Student: The target is a DUF488 domain-containing protein from a Candidatus Bathyarchaeota archaeon: MVKVYTIGYAEREISDFINILKKHNVTVLVDIRRFPKSKYPAFEKENLKSILKKNGLKYVFLGESLGGFVKGGYEKYMKTQKFRDGFKVLLDLIEKETVMLMCREKKAKYCHRRFIANLLEKLGVKVIHL

The starting binder is a nanobody: EVQLVESGGGLVQPGGSLRLSCAASGFFFEYFTMSWVRQAPGKGLEWIGRITPTGTTNYNPSLKSLVTISRDNSKNTLYLQMNSLRAEDTATYYCARDSYRLGGGLDIWGQGTTVTVSS

Co-folded model of the target and the binder:
Amino acid sequence: MVKVYTIGYAEREISDFINILKKHNVTVLVDIRRFPKSKYPAFEKENLKSILKKNGLKYVFLGESLGGFVKGGYEKYMKTQKFRDGFKVLLDLIEKETVMLMCREKKAKYCHRRFIANLLEKLGVKVIHL
Amino acid sequence: EVQLVESGGGLVQPGGSLRLSCAASGFFFEYFTMSWVRQAPGKGLEWIGRITPTGTTNYNPSLKSLVTISRDNSKNTLYLQMNSLRAEDTATYYCARDSYRLGGGLDIWGQGTTVTVSS
């Protein structure tokens, strides 16, 4: 069974974050933040991408298509073509990589990643929230 | 009910071309990788190729110069274009849904459409 991990960076230092990715043999981090900014410099999009590359990990940004903060709620947004195109890119990645989805919130239930996880499970993908 | 129905088979002369169609219903077609497989009379199954939800294709190396797989997600339809056909391409052609996510291979198959290459 194919599996996907999810993680939030809140309350994690970058070194611990990288160790978690390595522990689970993650090959690509998929950033699903609408706005990939952070008051913690290591988690800013370009810095994070660079740090991951130095650690042999790939970075893919899908926040423009899969990000939160959408008018009318995320479930309605999931029916739009923009979401569906981004989700297809995610499915292609899951087929050939060990994927970790990332947003900010420590717990998935407070993050739009819970909706993405539910859809993945309907399609036969096991999702593990870290 | 999950269903795959192939069409477009028939008699074609050597050197000719043919386009096969596969109509899908009962599942989220656009989110599934799809494959084409063929079986020549008296032979085993031969995988032709696959196409992912975004349209990325992978082909059996022995067939890649002869075939093109495409999909139209708005019509829930999978296509196989075959060119420069030869007698050895005579076979029943099947479309199949790829359930790699469930730990299996091709889980749903059509009934097939027959292509005969003959002068």
């Amino acid at each position: 069974m194919v599996k996907v991990y999810t993680i939030g960076y809140a309350e994690r230092e970058i070194s611990d974050f990288i160790n978690i990715l390595k522990k689970h043999n993650v090959t690509v981090l998929v950033d699903i933040r609408r706005f990939p900014k952070s008051k913690y410099p290591a988690f800013e999009k370009e810095n994070l991408k660079s740090i991951l590359k130095k650690n042999g990990l790939k970075y893919v940004f899908l926040g423009e298509s899969l990000g939160g903060f959408v008018k009318g709620g995320y479930e309605k947004y999931m029916k739009t073509q923009k979401f569906r195109d981004g989700f297809k890119v995610l499915l292609d990645l899951i087929e050939k990589e060990t994927v970790m989805l990332m947003c900010r919130e420590k717990k998935a239930k407070y993050c739009h990643r819970r909706f993405i996880a539910n859809l993945l499970e309907k399609l036969g993908v096991k999702v593990i929230h870290l | 009910e999950v269903q795959l129905v192939e069409s477009g088979g028939g008699l074609v002369q050597p050197g000719g071309s043919l386009r096969l169609s596969c109509a899908a219903s009962g599942f989220f077609f656009e989110y599934f990788t799809m494959s084409w497989v063929r079986q020549a009379p008296g032979k085993g199954l031969e995988w032709i190729g696959r196409i992912t939800p975004t349209g990325t294709t992978n082909y059996n190396p022995s067939l890649k110069s002869l075939v093109t797989i495409s999909r139209d997600n708005s019509k829930n339809t999978l296509y196989l274009q075959m060119n420069s056909l030869r007698a050895e391409d005579t076979a029943t052609y099947y479309c199949a849904r790829d359930s790699y996510r469930l730990g299996g291979g091709l889980d749903i198959w059509g009934q097939g459409t027959t292509v005969t290459v003959s002068s």

How does it sit?

Tutor: Every structure and binding outcome here comes from computation rather than measurement. Numbering is sequential along each chain, with no antibody scheme. The site is mostly helical. CDR1 meets the target's Arg84 and Lys88 and a hydrophobic patch of Phe87, Leu91 and Leu123. CDR2 reaches the target's Asp92 and Glu95, and CDR3 its loop residues Val2, Gly124 and Val125. This design is the current lead.

Student: Summarise the binding consequence of tryptophan in place of the binder's Glu30, which forms salt bridges with target Arg84 and Lys88.

Tutor: Greatly reduced predicted binding. No reliable pose emerges, probably because a bulky neutral ring cannot replace that charge pairing.

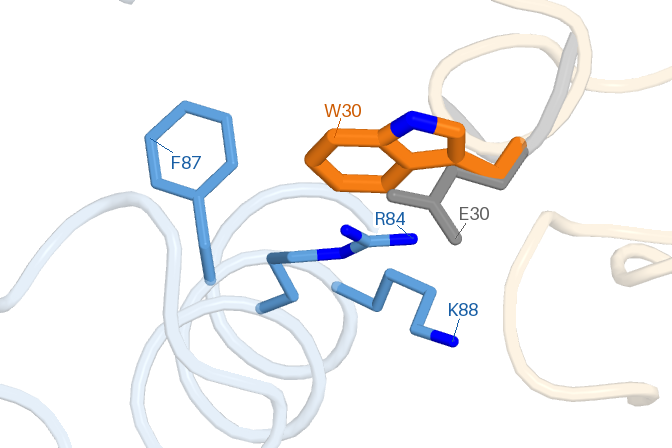
Tryptophan (orange) in place of Glu30 (gray), overlaid on the lead's pose, with target Arg84, Phe87 and Lys88 (blue). Each close-up shows one of several predicted models, with close polar atoms joined by dashes; the text goes by what most predictions agree on, which may be fewer bonds.

Student: The binder's Tyr100 rests against target Val2 and Glu95 and hydrogen-bonds to the Leu91 backbone. Does serine in its place do anything?

Tutor: Yes, it weakens predicted binding. Serine holds no lasting contact. Neighbouring CDR3 residues pick up target Val2 and Glu95, but apparently cannot make up for the ring.

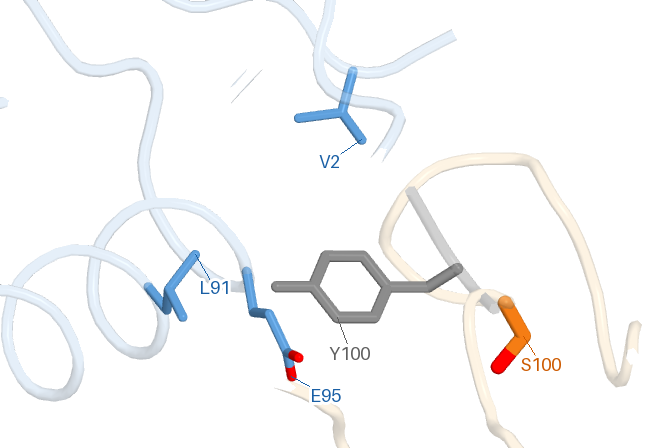
Serine in place of Tyr100, with target Val2, Leu91 and Glu95.

Student: Say we put tyrosine in place of the salt-bridging Glu30. Gain, loss or no real change?

Tutor: A large predicted loss, with no dependable placement. A hydroxyl seems a poor substitute for a negative charge.

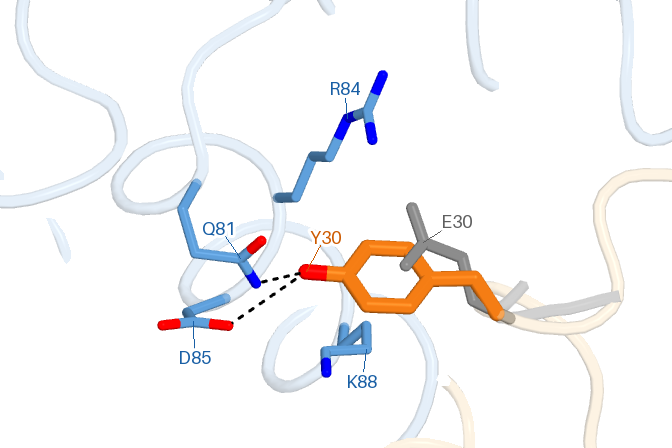
Tyrosine in place of Glu30, with target Arg84, Asp85 and Lys88.

Student: What follows from glutamine in place of that same Glu30?

Tutor: Sharply reduced binding is predicted, and the pose is uncertain. Glutamine has nearly glutamate's shape, so charge is probably what matters.

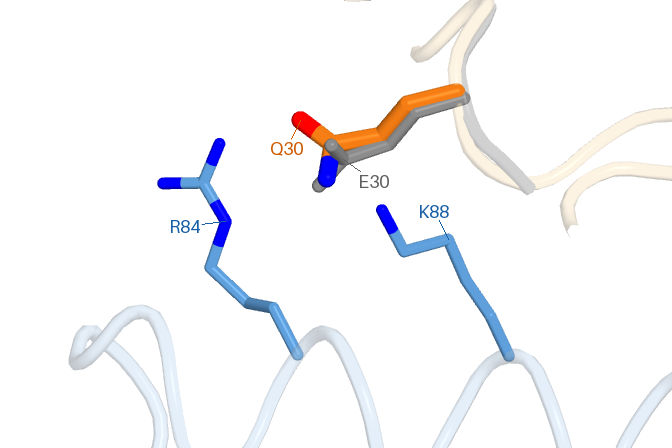
Glutamine in place of Glu30, overlaid on the lead's pose, with target Arg84 and Lys88.

Student: The binder's Arg101 lies against target Gly124 and Val125. Does glutamate in its place affect binding?

Tutor: Yes, it is expected to weaken it greatly, leaving no clear pose. Repulsion from target Glu95 is one possible cause.

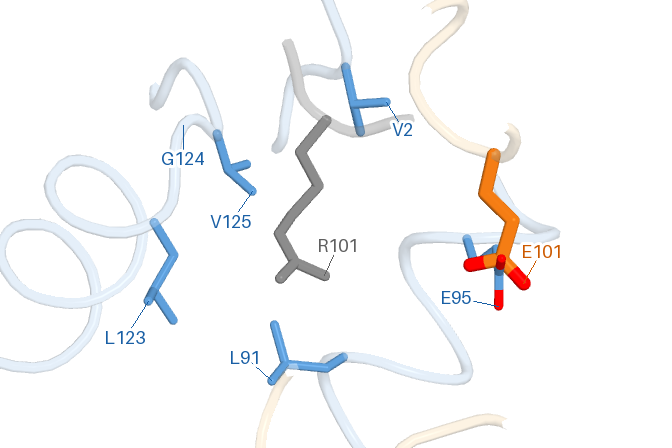
Glutamate in place of Arg101, overlaid on the lead's pose, with target Glu95, Gly124 and Val125.

Student: Suppose tryptophan takes the place of Arg101 against that loop. Gain, loss or neither?

Tutor: No real predicted change, so the current lead stays. Tryptophan contacts target Val2 and Val125 and hydrogen-bonds with the backbones of Val2 and Leu123. These contacts may only offset what arginine offers.

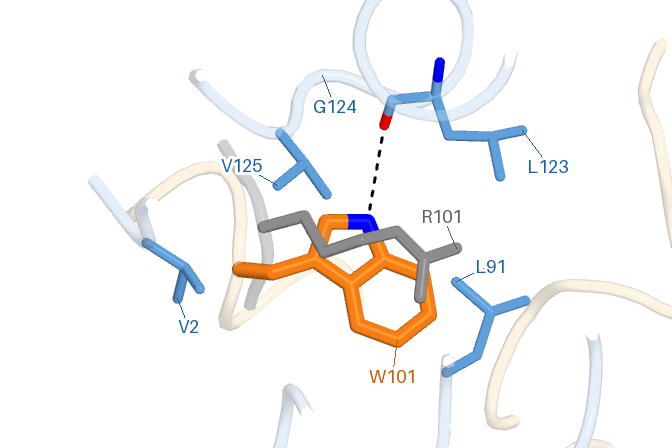
Tryptophan in place of Arg101, with target Val2, Leu123 and Val125.

Student: Summarise the effect of tyrosine in place of the binder's Arg50, which forms a salt bridge with target Glu95.

Tutor: Enhanced predicted binding, and this variant becomes the current lead. Tyr50 itself has no persistent target contact. However, binder Thr54 gains a backbone hydrogen bond to target Asp92, binder Tyr100 reaches target Leu123 and Gly124, and binder Asp98 no longer sits near the like-charged Glu95. The benefit is probably indirect, through better seating of the loops.

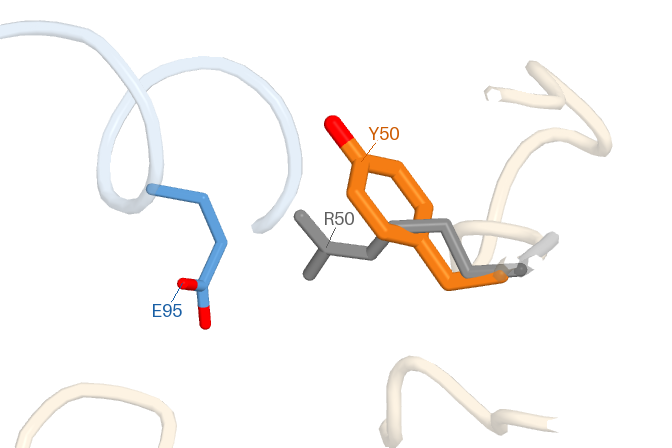
Tyrosine in place of Arg50, with target Glu95.

Student: Binder Thr54 nestles against target Lys88, Val89 and Asp92, hydrogen-bonding to the last. Does glutamine in its place matter?

Tutor: Yes, it severely weakens modelled binding, and no trustworthy pose remains. The longer side chain probably cannot fit where threonine's hydroxyl does.

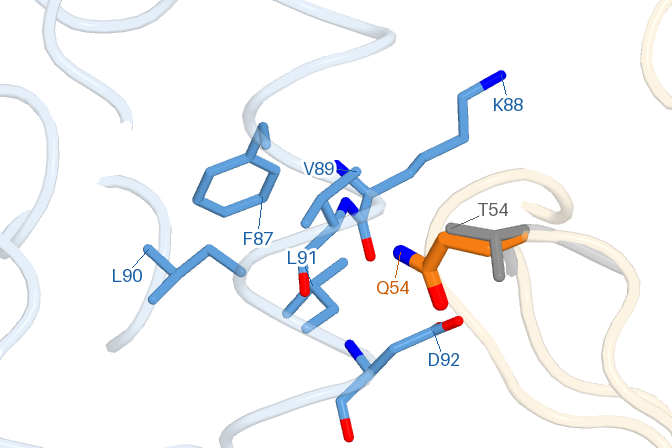
Glutamine in place of Thr54, overlaid on the lead's pose, with target Lys88, Val89 and Asp92.

Student: Say we put methionine in place of Arg101, which now only grazes target Met1 and Gly124. Which way does binding go?

Tutor: A large predicted loss, without a settled pose. Those faint contacts don't explain it, especially as tryptophan is tolerated in the starting design.

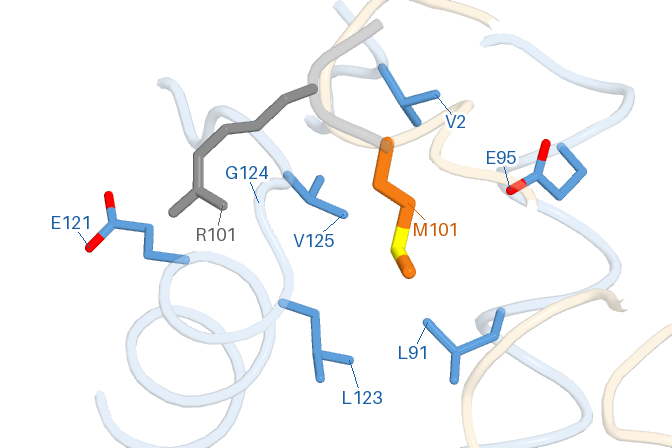
Methionine in place of Arg101, overlaid on the lead's pose, with target Val2, Glu121 and Gly124.

Student: Sum up phenylalanine in place of Glu30 with isoleucines in place of Tyr31 and Tyr100. Glu30 has its salt bridges, and Tyr31 covers target Phe87, Lys88, Leu91 and Leu123. Tyr100 spans target Val2, Leu91, Glu95 and Leu123 through Val125.

Tutor: Much reduced predicted binding, with no reliable placement. Losing Glu30's charge might suffice, but the three effects cannot be separated.

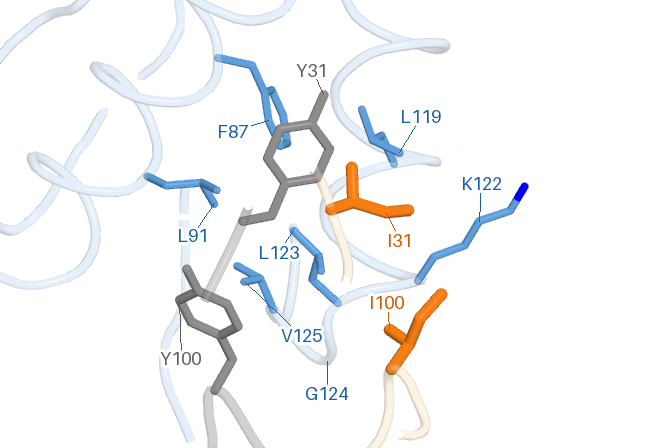
Isoleucines in place of Tyr31 and Tyr100, with target Phe87, Leu91, Leu123 and Val125.

Student: Take serine in place of Thr33, alanine in place of Pro53 and arginine in place of Asp98. Thr33 brushes target Glu95, Pro53 rests on target Lys88 and Leu91, and Asp98 has no stable partner. Does the combination do anything?

Tutor: Yes, it greatly strengthens predicted binding and becomes the current lead, keeping Tyr50. Target Glu95 gains a hydrogen bond from Ser33 and a salt bridge from Arg98. Ala53 still touches target Lys88 and adds a backbone hydrogen bond to Asp92. Better pairing with these acids is the likely reason, though no single substitution can be credited.

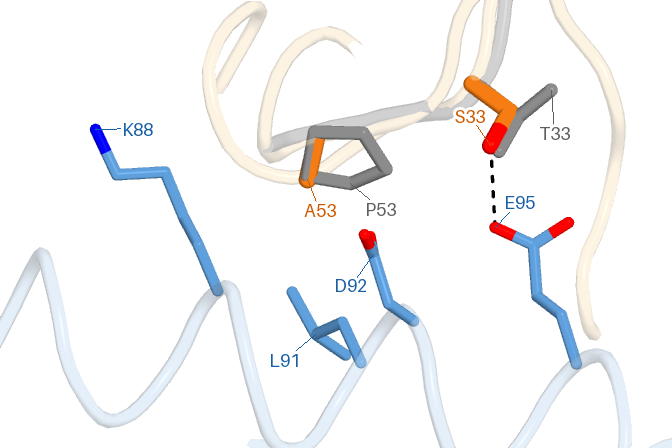
Alanine in place of Pro53 and serine in place of Thr33, with target Lys88, Asp92 and Glu95.

Student: Say we combine tryptophan in place of the salt-bridging Glu30, valine in place of Phe32 and histidine in place of Arg101. Phe32 contacts target Leu123, while Arg101 skims target Met1, Glu121 and Gly124. Gain, loss or neither?

Tutor: A large computed loss, with the pose unresolved. That fits the result for Trp30 alone, although the other substitutions may contribute.

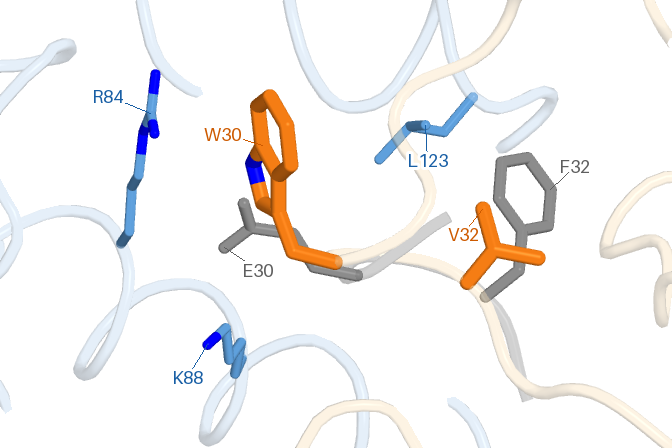
Tryptophan in place of Glu30 and valine in place of Phe32, with target Arg84, Lys88 and Leu123.

Student: What is the consequence of glutamine in place of Ala53, which meets target Lys88 and Asp92?

Tutor: Greatly reduced predicted binding. Glutamine keeps those contacts, touches target Leu91 and hydrogen-bonds to Glu95. Yet target Asp92 loses its hydrogen bond from binder Thr52 and the backbone one from Thr54. The extra bulk probably displaces these neighbours.

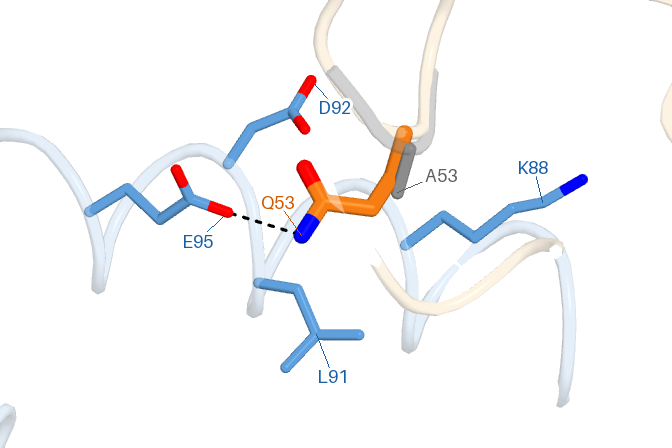
Glutamine in place of Ala53, with target Lys88, Leu91, Asp92 and Glu95.

Student: Does valine in place of Tyr31, on the target's hydrophobic patch and Lys88, change anything?

Tutor: Yes, modelled binding is far weaker. Valine keeps the patch but misses Lys88. Binder Phe28 shifts from target Leu123 to Arg84, and binder Tyr100 leaves target Val2. The large ring seems to help seat the wider interface.

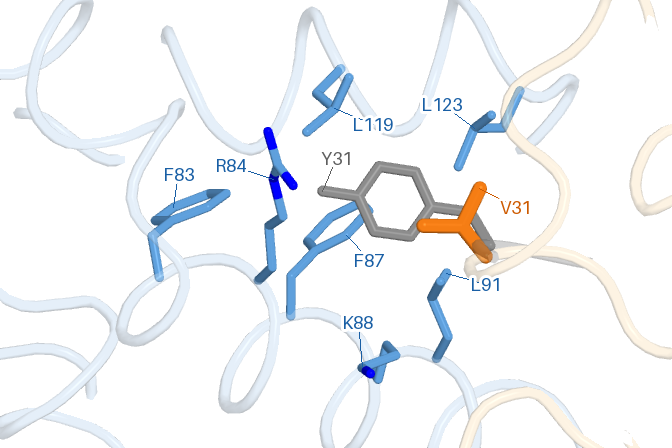
Valine in place of Tyr31, with target Phe87, Lys88, Leu91 and Leu123.

Student: Suppose lysine goes in place of Thr52, which hydrogen-bonds to target Asp92. Gain, loss or no real change?

Tutor: A predicted loss. Lysine forms a salt bridge with Asp92 but approaches target Lys96, and binder Thr54 loses its hydrogen bonds to Asp92 and its contact with Val89. Repulsion and disruption probably outweigh the new bridge.

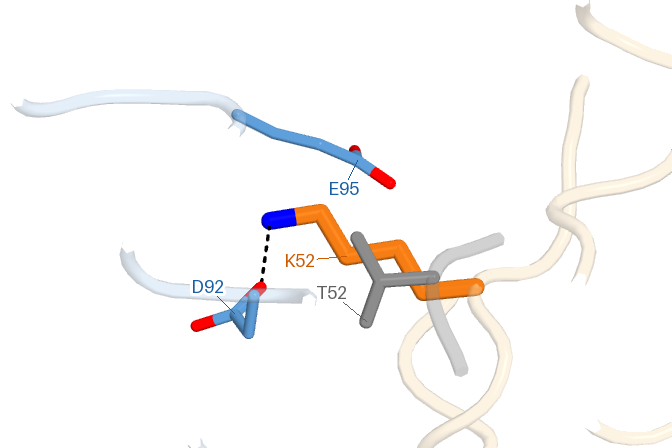
Lysine in place of Thr52, with target Asp92 and Glu95.

Student: Summarise tyrosine in place of Phe28, lysine in place of Ser33 and isoleucine in place of Gly103. Phe28 lies on target Lys122 and Leu123, Ser33 bonds to target Glu95, and Gly103 hardly reaches target Met1 and Val2.

Tutor: Much reduced binding is predicted. Tyr28 adds target Leu119, Lys33 forms a salt bridge with Glu95, and Ile103 contacts Met1. However, target Asp92 again loses the Thr52 bond and the Thr54 backbone bond. That may be the cause, but no one substitution can be blamed.

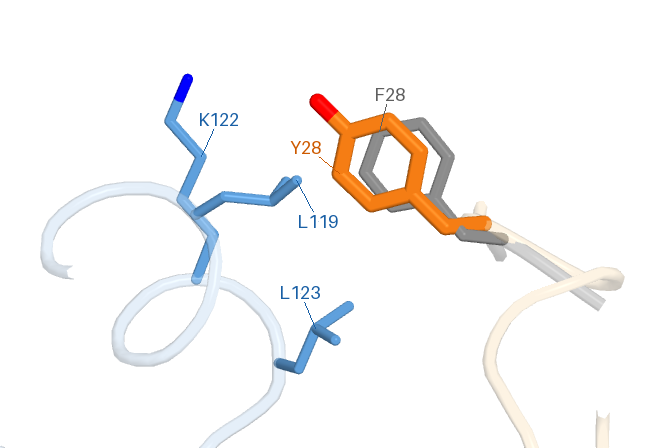
Tyrosine in place of Phe28, with target Leu119, Lys122 and Leu123.

Student: Which design is best overall?

Tutor: The one carrying Ser33, Tyr50, Ala53 and Arg98, with a confidently modelled interface and far better predicted binding than the start: EVQLVESGGGLVQPGGSLRLSCAASGFFFEYFSMSWVRQAPGKGLEWIGYITATGTTNYNPSLKSLVTISRDNSKNTLYLQMNSLRAEDTATYYCARRSYRLGGGLDIWGQGTTVTVSS

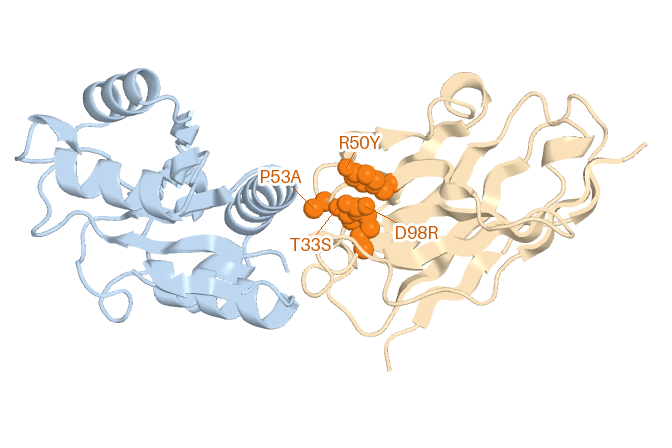
The final complex, with the target pale blue, the binder pale orange and side chains differing from the start as orange spheres.

Student: What does this target want from a binder?

Tutor: The predictions favor a negative charge at binder position 30, facing target Arg84 and Lys88. They favor large aromatics, with Tyr31 on the hydrophobic patch and Tyr100 reaching target Val2, while binder Phe28 and Phe32 also cover target Leu123. Target Asp92 suits the binder's compact Thr52, Ala53 and Thr54. Target Glu95 suits Ser33 and Arg98, supported only as a set with Ala53. At binder position 50, tyrosine fares better than arginine.

They argue against neutralising Glu30, shrinking Tyr31 or Tyr100, putting glutamate or methionine at 101, and placing long side chains at 52 through 54. Here, added contacts are not predicted to pay when they cost hydrogen bonds to target Asp92.